User: The target is SH3 domain-binding glutamic acid-rich-like protein: MSTIRVYYTSVTGSREVKQRQSEVIKILDVNRMKYELIDVSVSENLLQEMREKAGNPTAIPPQIFNGEDYCGDSKMLYEATENEEVWKFLKMASIEKPAREEIAA

The starting design is a 93-residue minibinder: MSKEIKAIIGALINYLIEAFEYPGLPIDDFEFDEEDLEKVAKRYDKISDEELKKKLEKYKNNKKKVEEFIKETAKDFGVSVDYVRKIYEEVVN

A model of the two together, with the target as the first chain:
């Protein structure tokens, strides 16, 4: 079972970064997900690591992973939450027919 | 450098990192509240004077942004702009 990891920064002067990070944590907590936090402010290499693993050289925290799989950023998680697809976004329980309640053969 | 001066330099360095490494952020919303300043102070107190100088010198040619964040740092710490500017100039020169 892989671990949800959130790259974030504990040292930021940006109100928007603070808000994005708070939103991610709130959504994960509401969905009762277990996760680990990786603070990119602790080591200068961690920001680069986050960007390399996300495949985006301009990515900024927060960024959400499940093991080595990139899930997305705060906007994508918010959209997944609105669509009731958080588990799909997190790649935790892959159901090949995500709209099951609407599939009446 | 004293712990207080390192905190001031550290806040300035962080502003510059976020402005140049975090594209698309609204930099007019940047500020450190009292809790943030404590985190900055703890982080940057551990960094040697030489390393702080190297980090700050990286941005010295961006004089407009440096001046902008000198002003913001002074506001955050409740000190004069001239005091922060003097600290910056002594470190990079």
């Amino acid at each position: 079972m892989s671990t949800i990891r959130v790259y974030y920064t504990s040292v930021t002067g940006s109100r928007e970064v603070k808000q994005r990070q708070s939103e991610v944590i709130k959504i994960l907590d509401v969905n009762r997900m277990k996760y680990e936090l990786i603070d990119v402010s602790v080591s200068e290499n961690l920001l680069q690591e986050m960007r390399e693993k996300a495949g985006n050289p301009t990515a900024i925290p927060p960024q959400i992973f499940n093991g080595e799989d990139y899930c997305g950023d705060s906007k994508m998680l918010y959209e997944a939450t609105e669509n009731e697809e958080v588990w799909k976004f997190l790649k935790m329980a892959s159901i090949e027919k995500p709209a099951r309640e609407e599939i009446a053969a | 450098m004293s712990k207080e001066i390192k905190a001031i330099i550290g806040a300035l360095i962080n502003y510059l990192i976020e402005a140049f490494e975090y594209p698309g952020l609204p930099i007019d919303d940047f500020e450190f509240d009292e809790e943030d300043l404590e985190k900055v102070a703890k982080r940057y107190d551990k960094i040697s004077d030489e390393e702080l100088k190297k980090k700050l010198e990286k941005y010295k040619n961006n004089k407009k942004k440096v001046e902008e964040f000198i002003k913001e740092t002074a506001k955050d710490f409740g000190v004069s702009v001239d005091y922060v500017r003097k600290i910056y100039e002594e470190v990079v020169n």

How does it sit on the target?

Model: The structures and effects described here are all computed, with no assay behind them.

The binder gathers around the target loop running from Thr9 to Ser14. Binder Glu18 hydrogen-bonds to target Thr12 and the Gly13 backbone, while binder Phe30, Glu31 and Phe32 line the same loop. Binder Tyr22 rests against target Leu47, Ile60 and Pro61, and binder Asp36 forms a salt bridge with target Lys18.

User: What does p.Asn14Ile do in the binder?

Model: It is predicted to be beneficial. In helix 1, Asn14 only grazes target Val11, Thr12 and Gly13, whereas isoleucine settles against Val11. A nonpolar side chain probably suits that valine better than an amide does. Binder Val40 also meets Val11, and binder Arg43 gains a salt bridge with target Asp39. This design becomes the parent sequence, on which mutations are made until a better one replaces it.

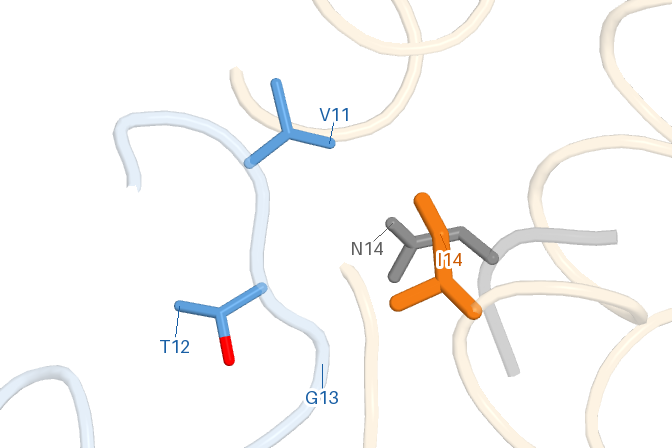
The p.Asn14Ile site, with the old side chain in gray, the new one in orange, and target Val11, Thr12 and Gly13 in blue. Throughout, dashed lines are the polar contacts of just the one model drawn; the discussion ignores those that don't recur across predictions.

User: And p.Ile17Arg?

Model: Predicted affinity is higher, and the mutation is kept. Ile17, in helix 1, has no stable target contact, and arginine only brushes target Val11. Binder Asp33 gains a salt bridge with target Lys18, so the benefit may be indirect.

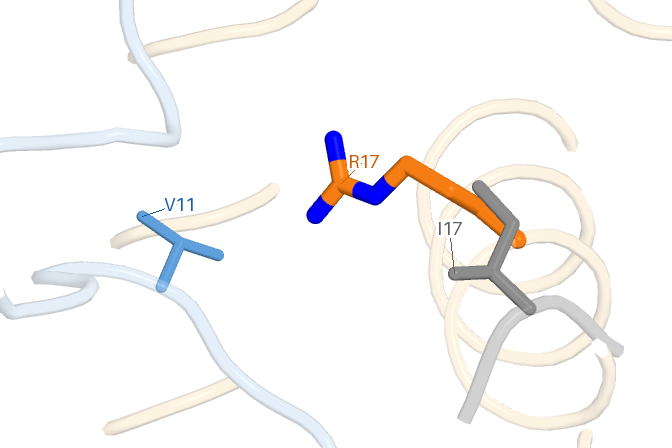
The p.Ile17Arg site with target Val11.

User: What about p.Glu31Asp/p.Lys39Leu?

Model: The pair is predicted to be neutral, so the parent sequence stays. Either acid at loop position 31 makes a backbone hydrogen bond with target Gly13 and a salt bridge with target Arg15. In helix 2, Leu39 contacts target Val11 more fully than lysine does, but binder Arg43 loses its hydrogen bond to the backbone of target Ser41. The gains and losses may cancel.

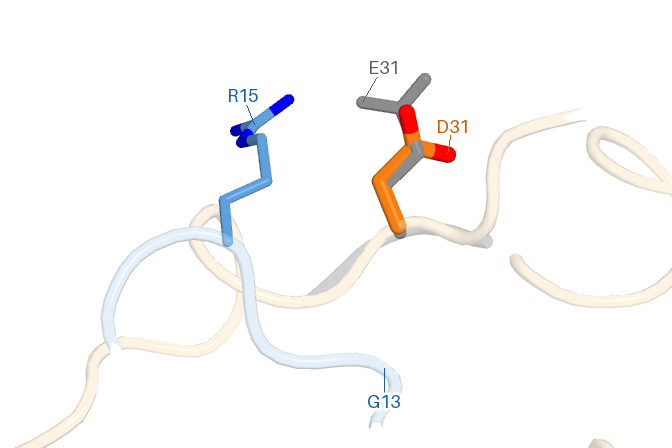
The p.Glu31Asp site with target Gly13 and Arg15.

User: How does p.Asp36Tyr fare?

Model: It is predicted to be strongly deleterious and is dropped. Asp36, in helix 2, pairs with the positive charge of target Lys18, and a bulky, uncharged ring cannot replace that salt bridge. This explanation is an inference, since the mutant cannot be placed reliably on the target.

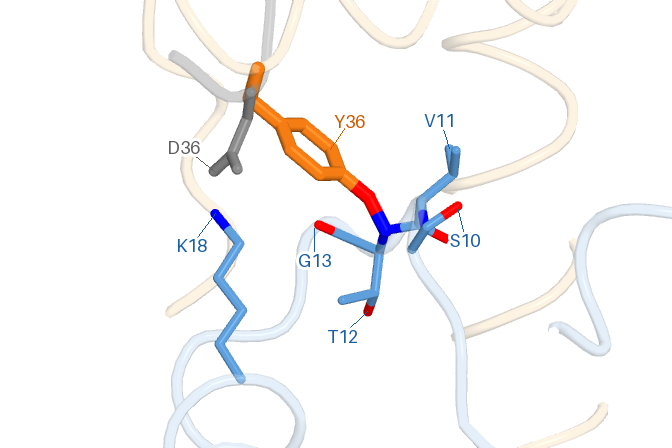
The p.Asp36Tyr site with target Ser10 to Gly13 and Lys18.

User: What happens with p.Glu18Lys?

Model: Predicted binding is greatly reduced, so Glu18 stays. From helix 1, its carboxylate accepts hydrogen bonds from target Thr12 and the Gly13 backbone. Lysine's side chain donates hydrogen bonds instead, which probably breaks this anchor, although the mutant's modelled position is too uncertain to show it.

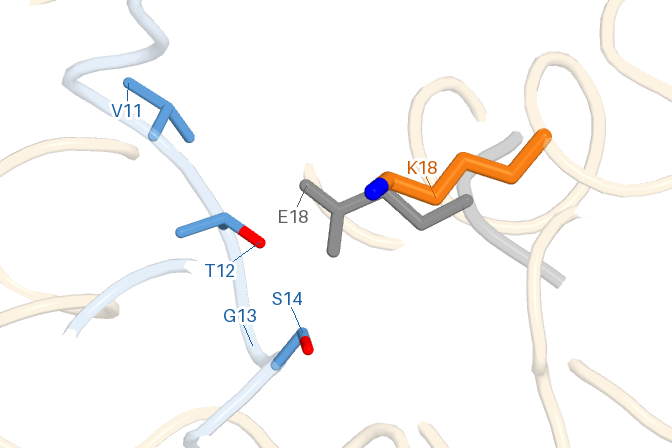
The p.Glu18Lys site with target Val11 to Ser14.

User: And p.Tyr22Arg?

Model: This design is predicted to bind more weakly and is set aside. In the parent sequence, the loop tyrosine lies against target Val17, Ile60 and Pro61. Arginine keeps Ile60 and adds a salt bridge with target Glu16, but binder Glu21 loses its contact with target Leu47 and its backbone hydrogen bond to target Arg51. The new charge pair apparently cannot make up for a ring on this hydrophobic patch.

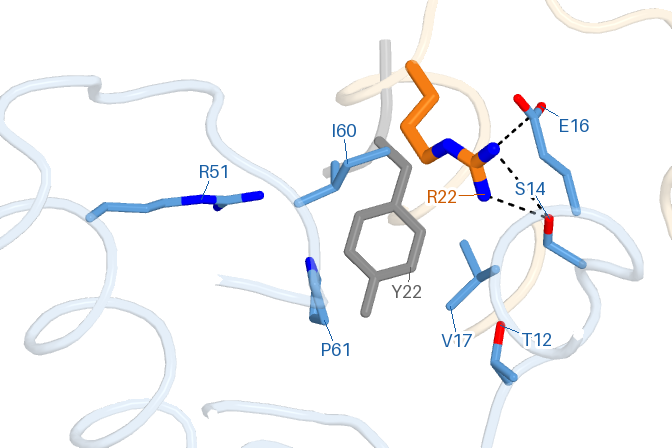
The p.Tyr22Arg site with target residues including Glu16, Val17, Ile60 and Pro61.

User: What does p.Asp36Arg do?

Model: Predicted affinity is lower, and Asp36 stays. Arginine hydrogen-bonds to the backbone of target Thr12, but puts a positive charge beside target Lys18 in place of the salt bridge. Together with the tyrosine result, this suggests that the negative charge matters here.

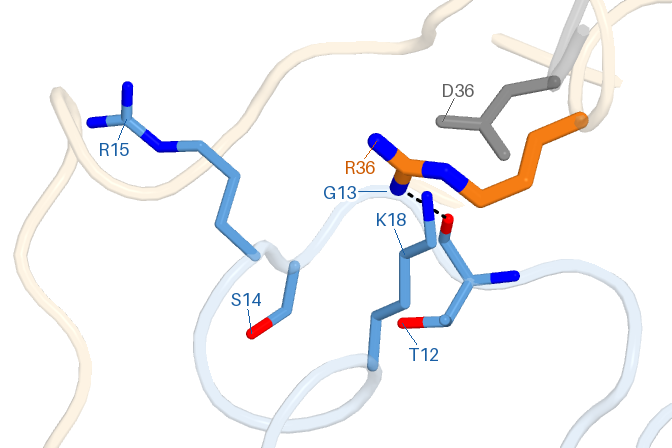
The p.Asp36Arg site with target Thr12 to Arg15 and Lys18.

User: How about p.Pro23Ser/p.Phe30Leu?

Model: These loop mutations are predicted to be deleterious together and are not kept. Pro23 rests on target Thr58, which serine hardly reaches. Leu30 retains phenylalanine's contact with target Ser14 and adds Gly13, yet binder Asp29 loses its hydrogen bond to Ser14. The loop may be less well supported, but neither mutation can be singled out.

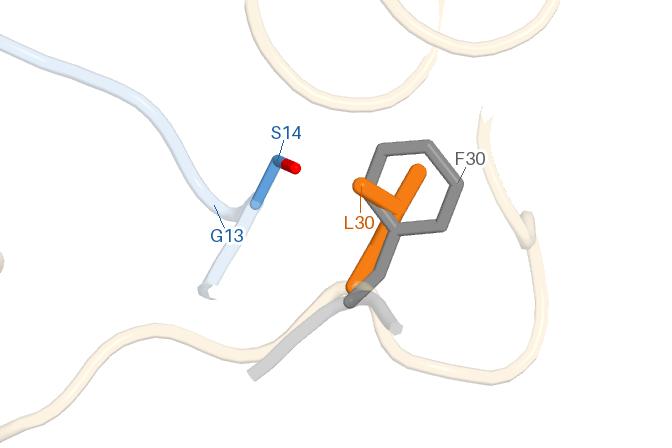
The p.Phe30Leu site with target Gly13 and Ser14.

User: And p.Phe30Ser?

Model: Predicted binding is reduced, so Phe30 remains. Its ring leans on target Ser14, whereas the small serine only skims target Gly13. Binder Asp29 again lets go of Ser14, and binder Glu21 loses its salt bridge with target Arg51. The ring may help hold its neighbors in position.

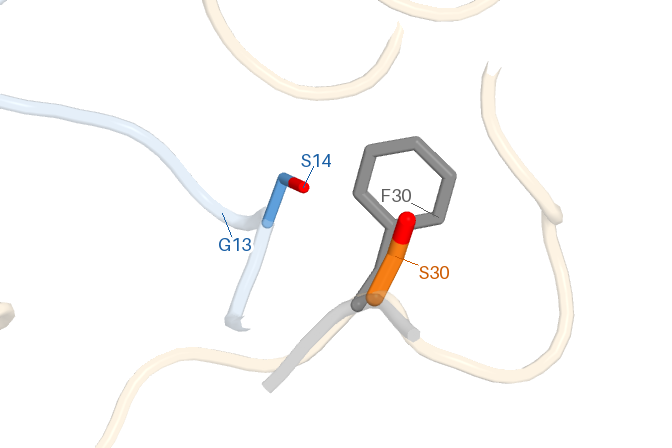
The p.Phe30Ser site with target Gly13 and Ser14.

User: What is the effect of p.Asp29Ala?

Model: The design is predicted to bind more weakly, leaving the parent sequence as it is. Loop residue Asp29 hydrogen-bonds to target Ser14 and the backbones of Arg15 and Glu16. Alanine keeps only the backbone-to-backbone bond with Arg15, and the bridge from binder Asp33 to target Lys18 also disappears. Aspartate's hydrogen bonds seem to outweigh any repulsion from target Glu16.

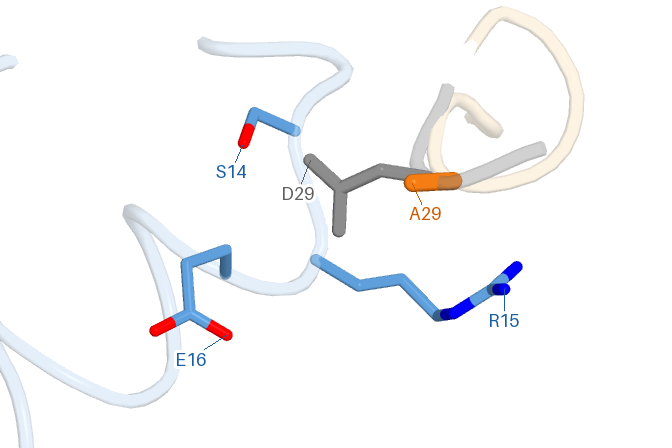
The p.Asp29Ala site with target Ser14, Arg15 and Glu16.

User: What about p.Pro26Asn/p.Val40Ile?

Model: Predicted binding is improved, and both mutations enter the parent sequence. Loop position 26 has no lasting target contact just before or after the change. In helix 2, Val40 is by now only at the edge of target Val11, and the larger isoleucine sits against it. Binder Tyr22 shifts from target Val17 to Leu47, binder Leu25 picks up Val17, and binder Asp29 loses target Ser14. Better coverage of Val11 is a plausible cause, but neither mutation is tested alone.

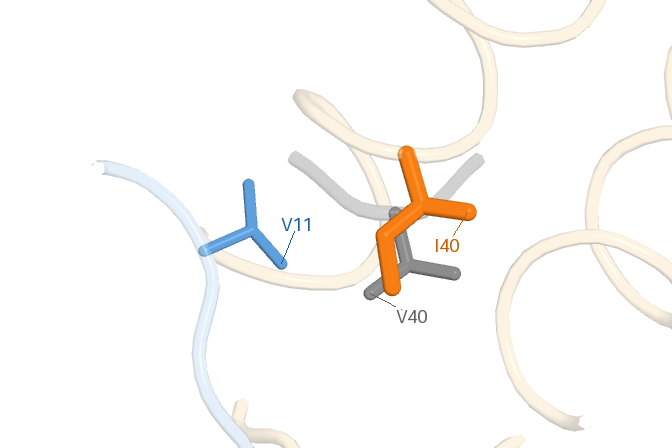
The p.Val40Ile site with target Val11.

User: How does p.Lys58Tyr compare?

Model: Predicted binding is essentially unchanged, and the mutation is not adopted. Lys58, in helix 3, forms a salt bridge with target Glu44, while tyrosine finds no regular partner. That bridge seems to contribute little.

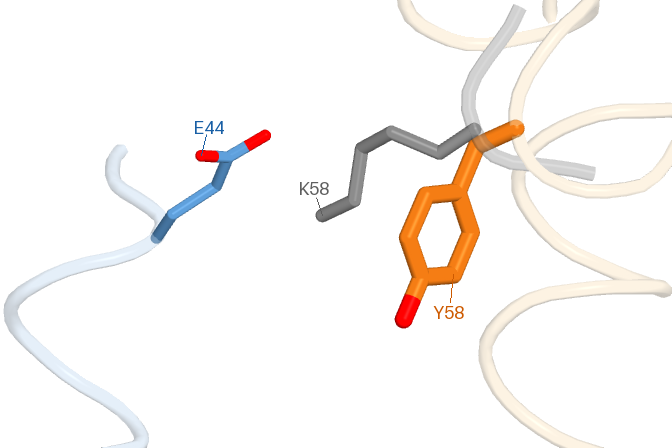
The p.Lys58Tyr site with target Glu44.

User: And p.Phe32Val?

Model: Predicted affinity is much lower, so Phe32 stays. This loop residue covers target Thr12 and Gly13, whereas valine scarcely reaches Gly13. Binder Lys39 also loses contact with target Val11. Glycine leaves its backbone accessible, and a broad ring probably fits that surface far better than a short, branched side chain.

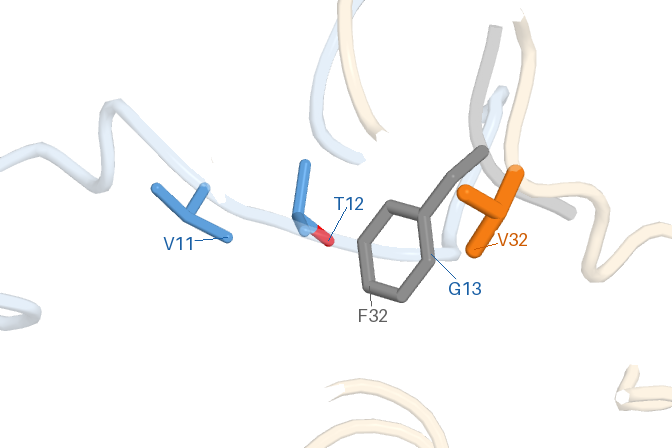
The p.Phe32Val site with target Val11, Thr12 and Gly13.

User: What does p.Glu68Lys do?

Model: This design is predicted to bind more tightly and becomes the parent sequence. The mutation reverses a charge in helix 4, but neither side chain makes a persistent contact with the target. The contacts do not explain the gain.

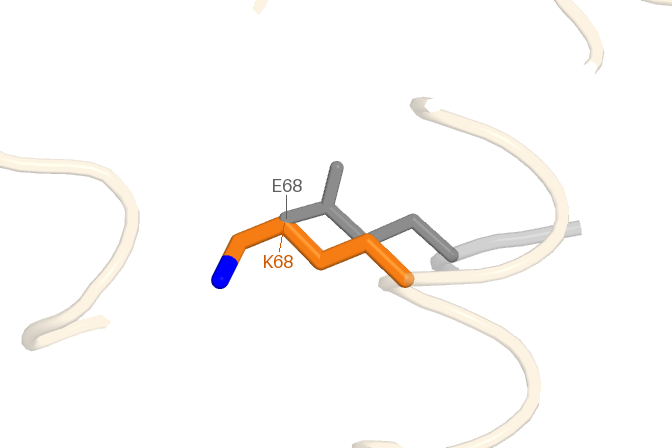
The p.Glu68Lys site, with no target residue close enough to be drawn.

User: How about p.Glu18Asp/p.Asp28Glu?

Model: The pair is predicted to be deleterious and is dropped. Asp18 keeps glutamate's hydrogen bonds to target Thr12 and Gly13, and loop position 28 has no stable contact with either acid in place. Binder Lys39 loses a hydrogen bond to the backbone of target Ser10. This design alone cannot separate the two mutations.

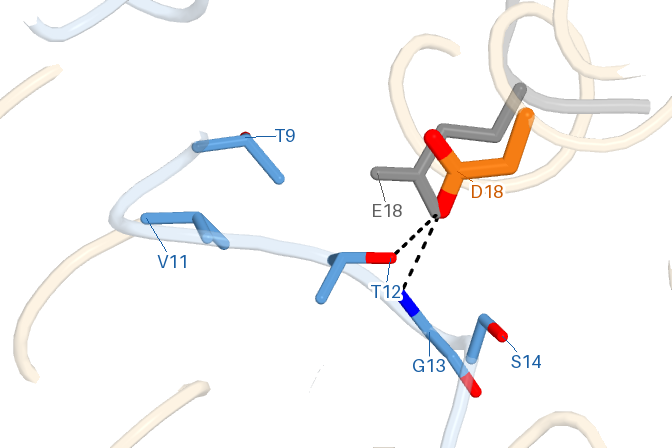
The p.Glu18Asp site with target Thr9 and Val11 to Ser14.

User: And p.Glu18Asp by itself?

Model: Predicted binding is reduced here too, so this mutation is enough to cause a loss, and Glu18 stays. The bonds to target Thr12 and Gly13 again survive. Binder Ile14 and Arg17 gain contacts with that loop, while binder Asp33 loses its bridge to target Lys18. The shorter acid may keep its bonds at the cost of the surrounding fit, though the contacts do not establish that.

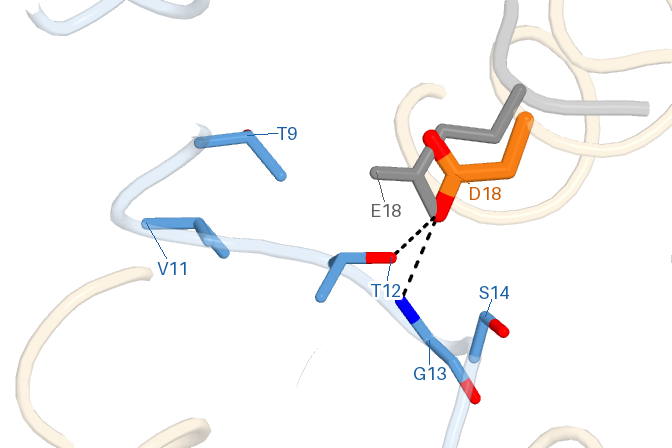
The p.Glu18Asp mutation shown with target Thr9, Val11, Thr12, Gly13 and Ser14.

User: Which design is best overall?

Model: It is p.Asn14Ile/p.Ile17Arg/p.Pro26Asn/p.Val40Ile/p.Glu68Lys, which is predicted to bind much more tightly than the starting design and has a confidently modelled interface.

Its sequence is: MSKEIKAIIGALIIYLREAFEYPGLNIDDFEFDEEDLEKIAKRYDKISDEELKKKLEKYKNNKKKVEKFIKETAKDFGVSVDYVRKIYEEVVN

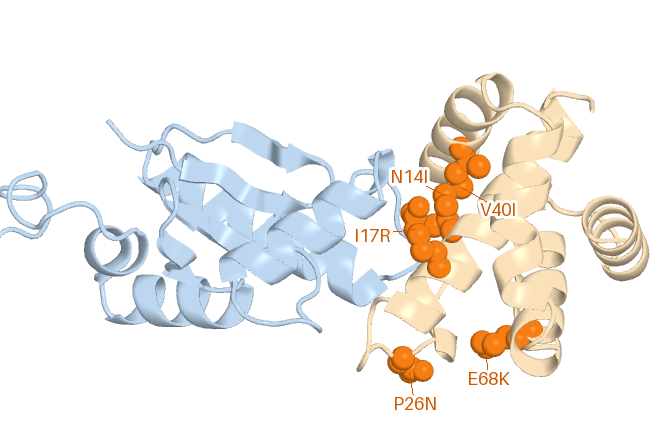
The whole final complex, with the target in pale blue, the binder in pale orange, and side chains that differ from the start as orange spheres.

User: What does this target want from a binder?

Model: The predictions favor a close fit around the target loop from Val11 to Ser14. That means glutamate at binder position 18 to accept hydrogen bonds, and phenylalanines at 30 and 32 to cover the loop. They also favor isoleucine at binder position 14 against target Val11, and possibly at 40, where the evidence comes from a paired change.

Around this core, they favor binder Asp36 opposite target Lys18, and binder Tyr22 on the target's Leu47, Ile60 and Pro61 patch. Aspartate is preferred to alanine at binder position 29, although its contacts do not persist in the final design.

The changes predicted to be worth avoiding in the binder are a positive charge at 18, 22 or 36, a bulky neutral residue at 36, and small side chains at 30 or 32. Even shortening Glu18 to aspartate lowers predicted affinity, despite keeping its hydrogen bonds.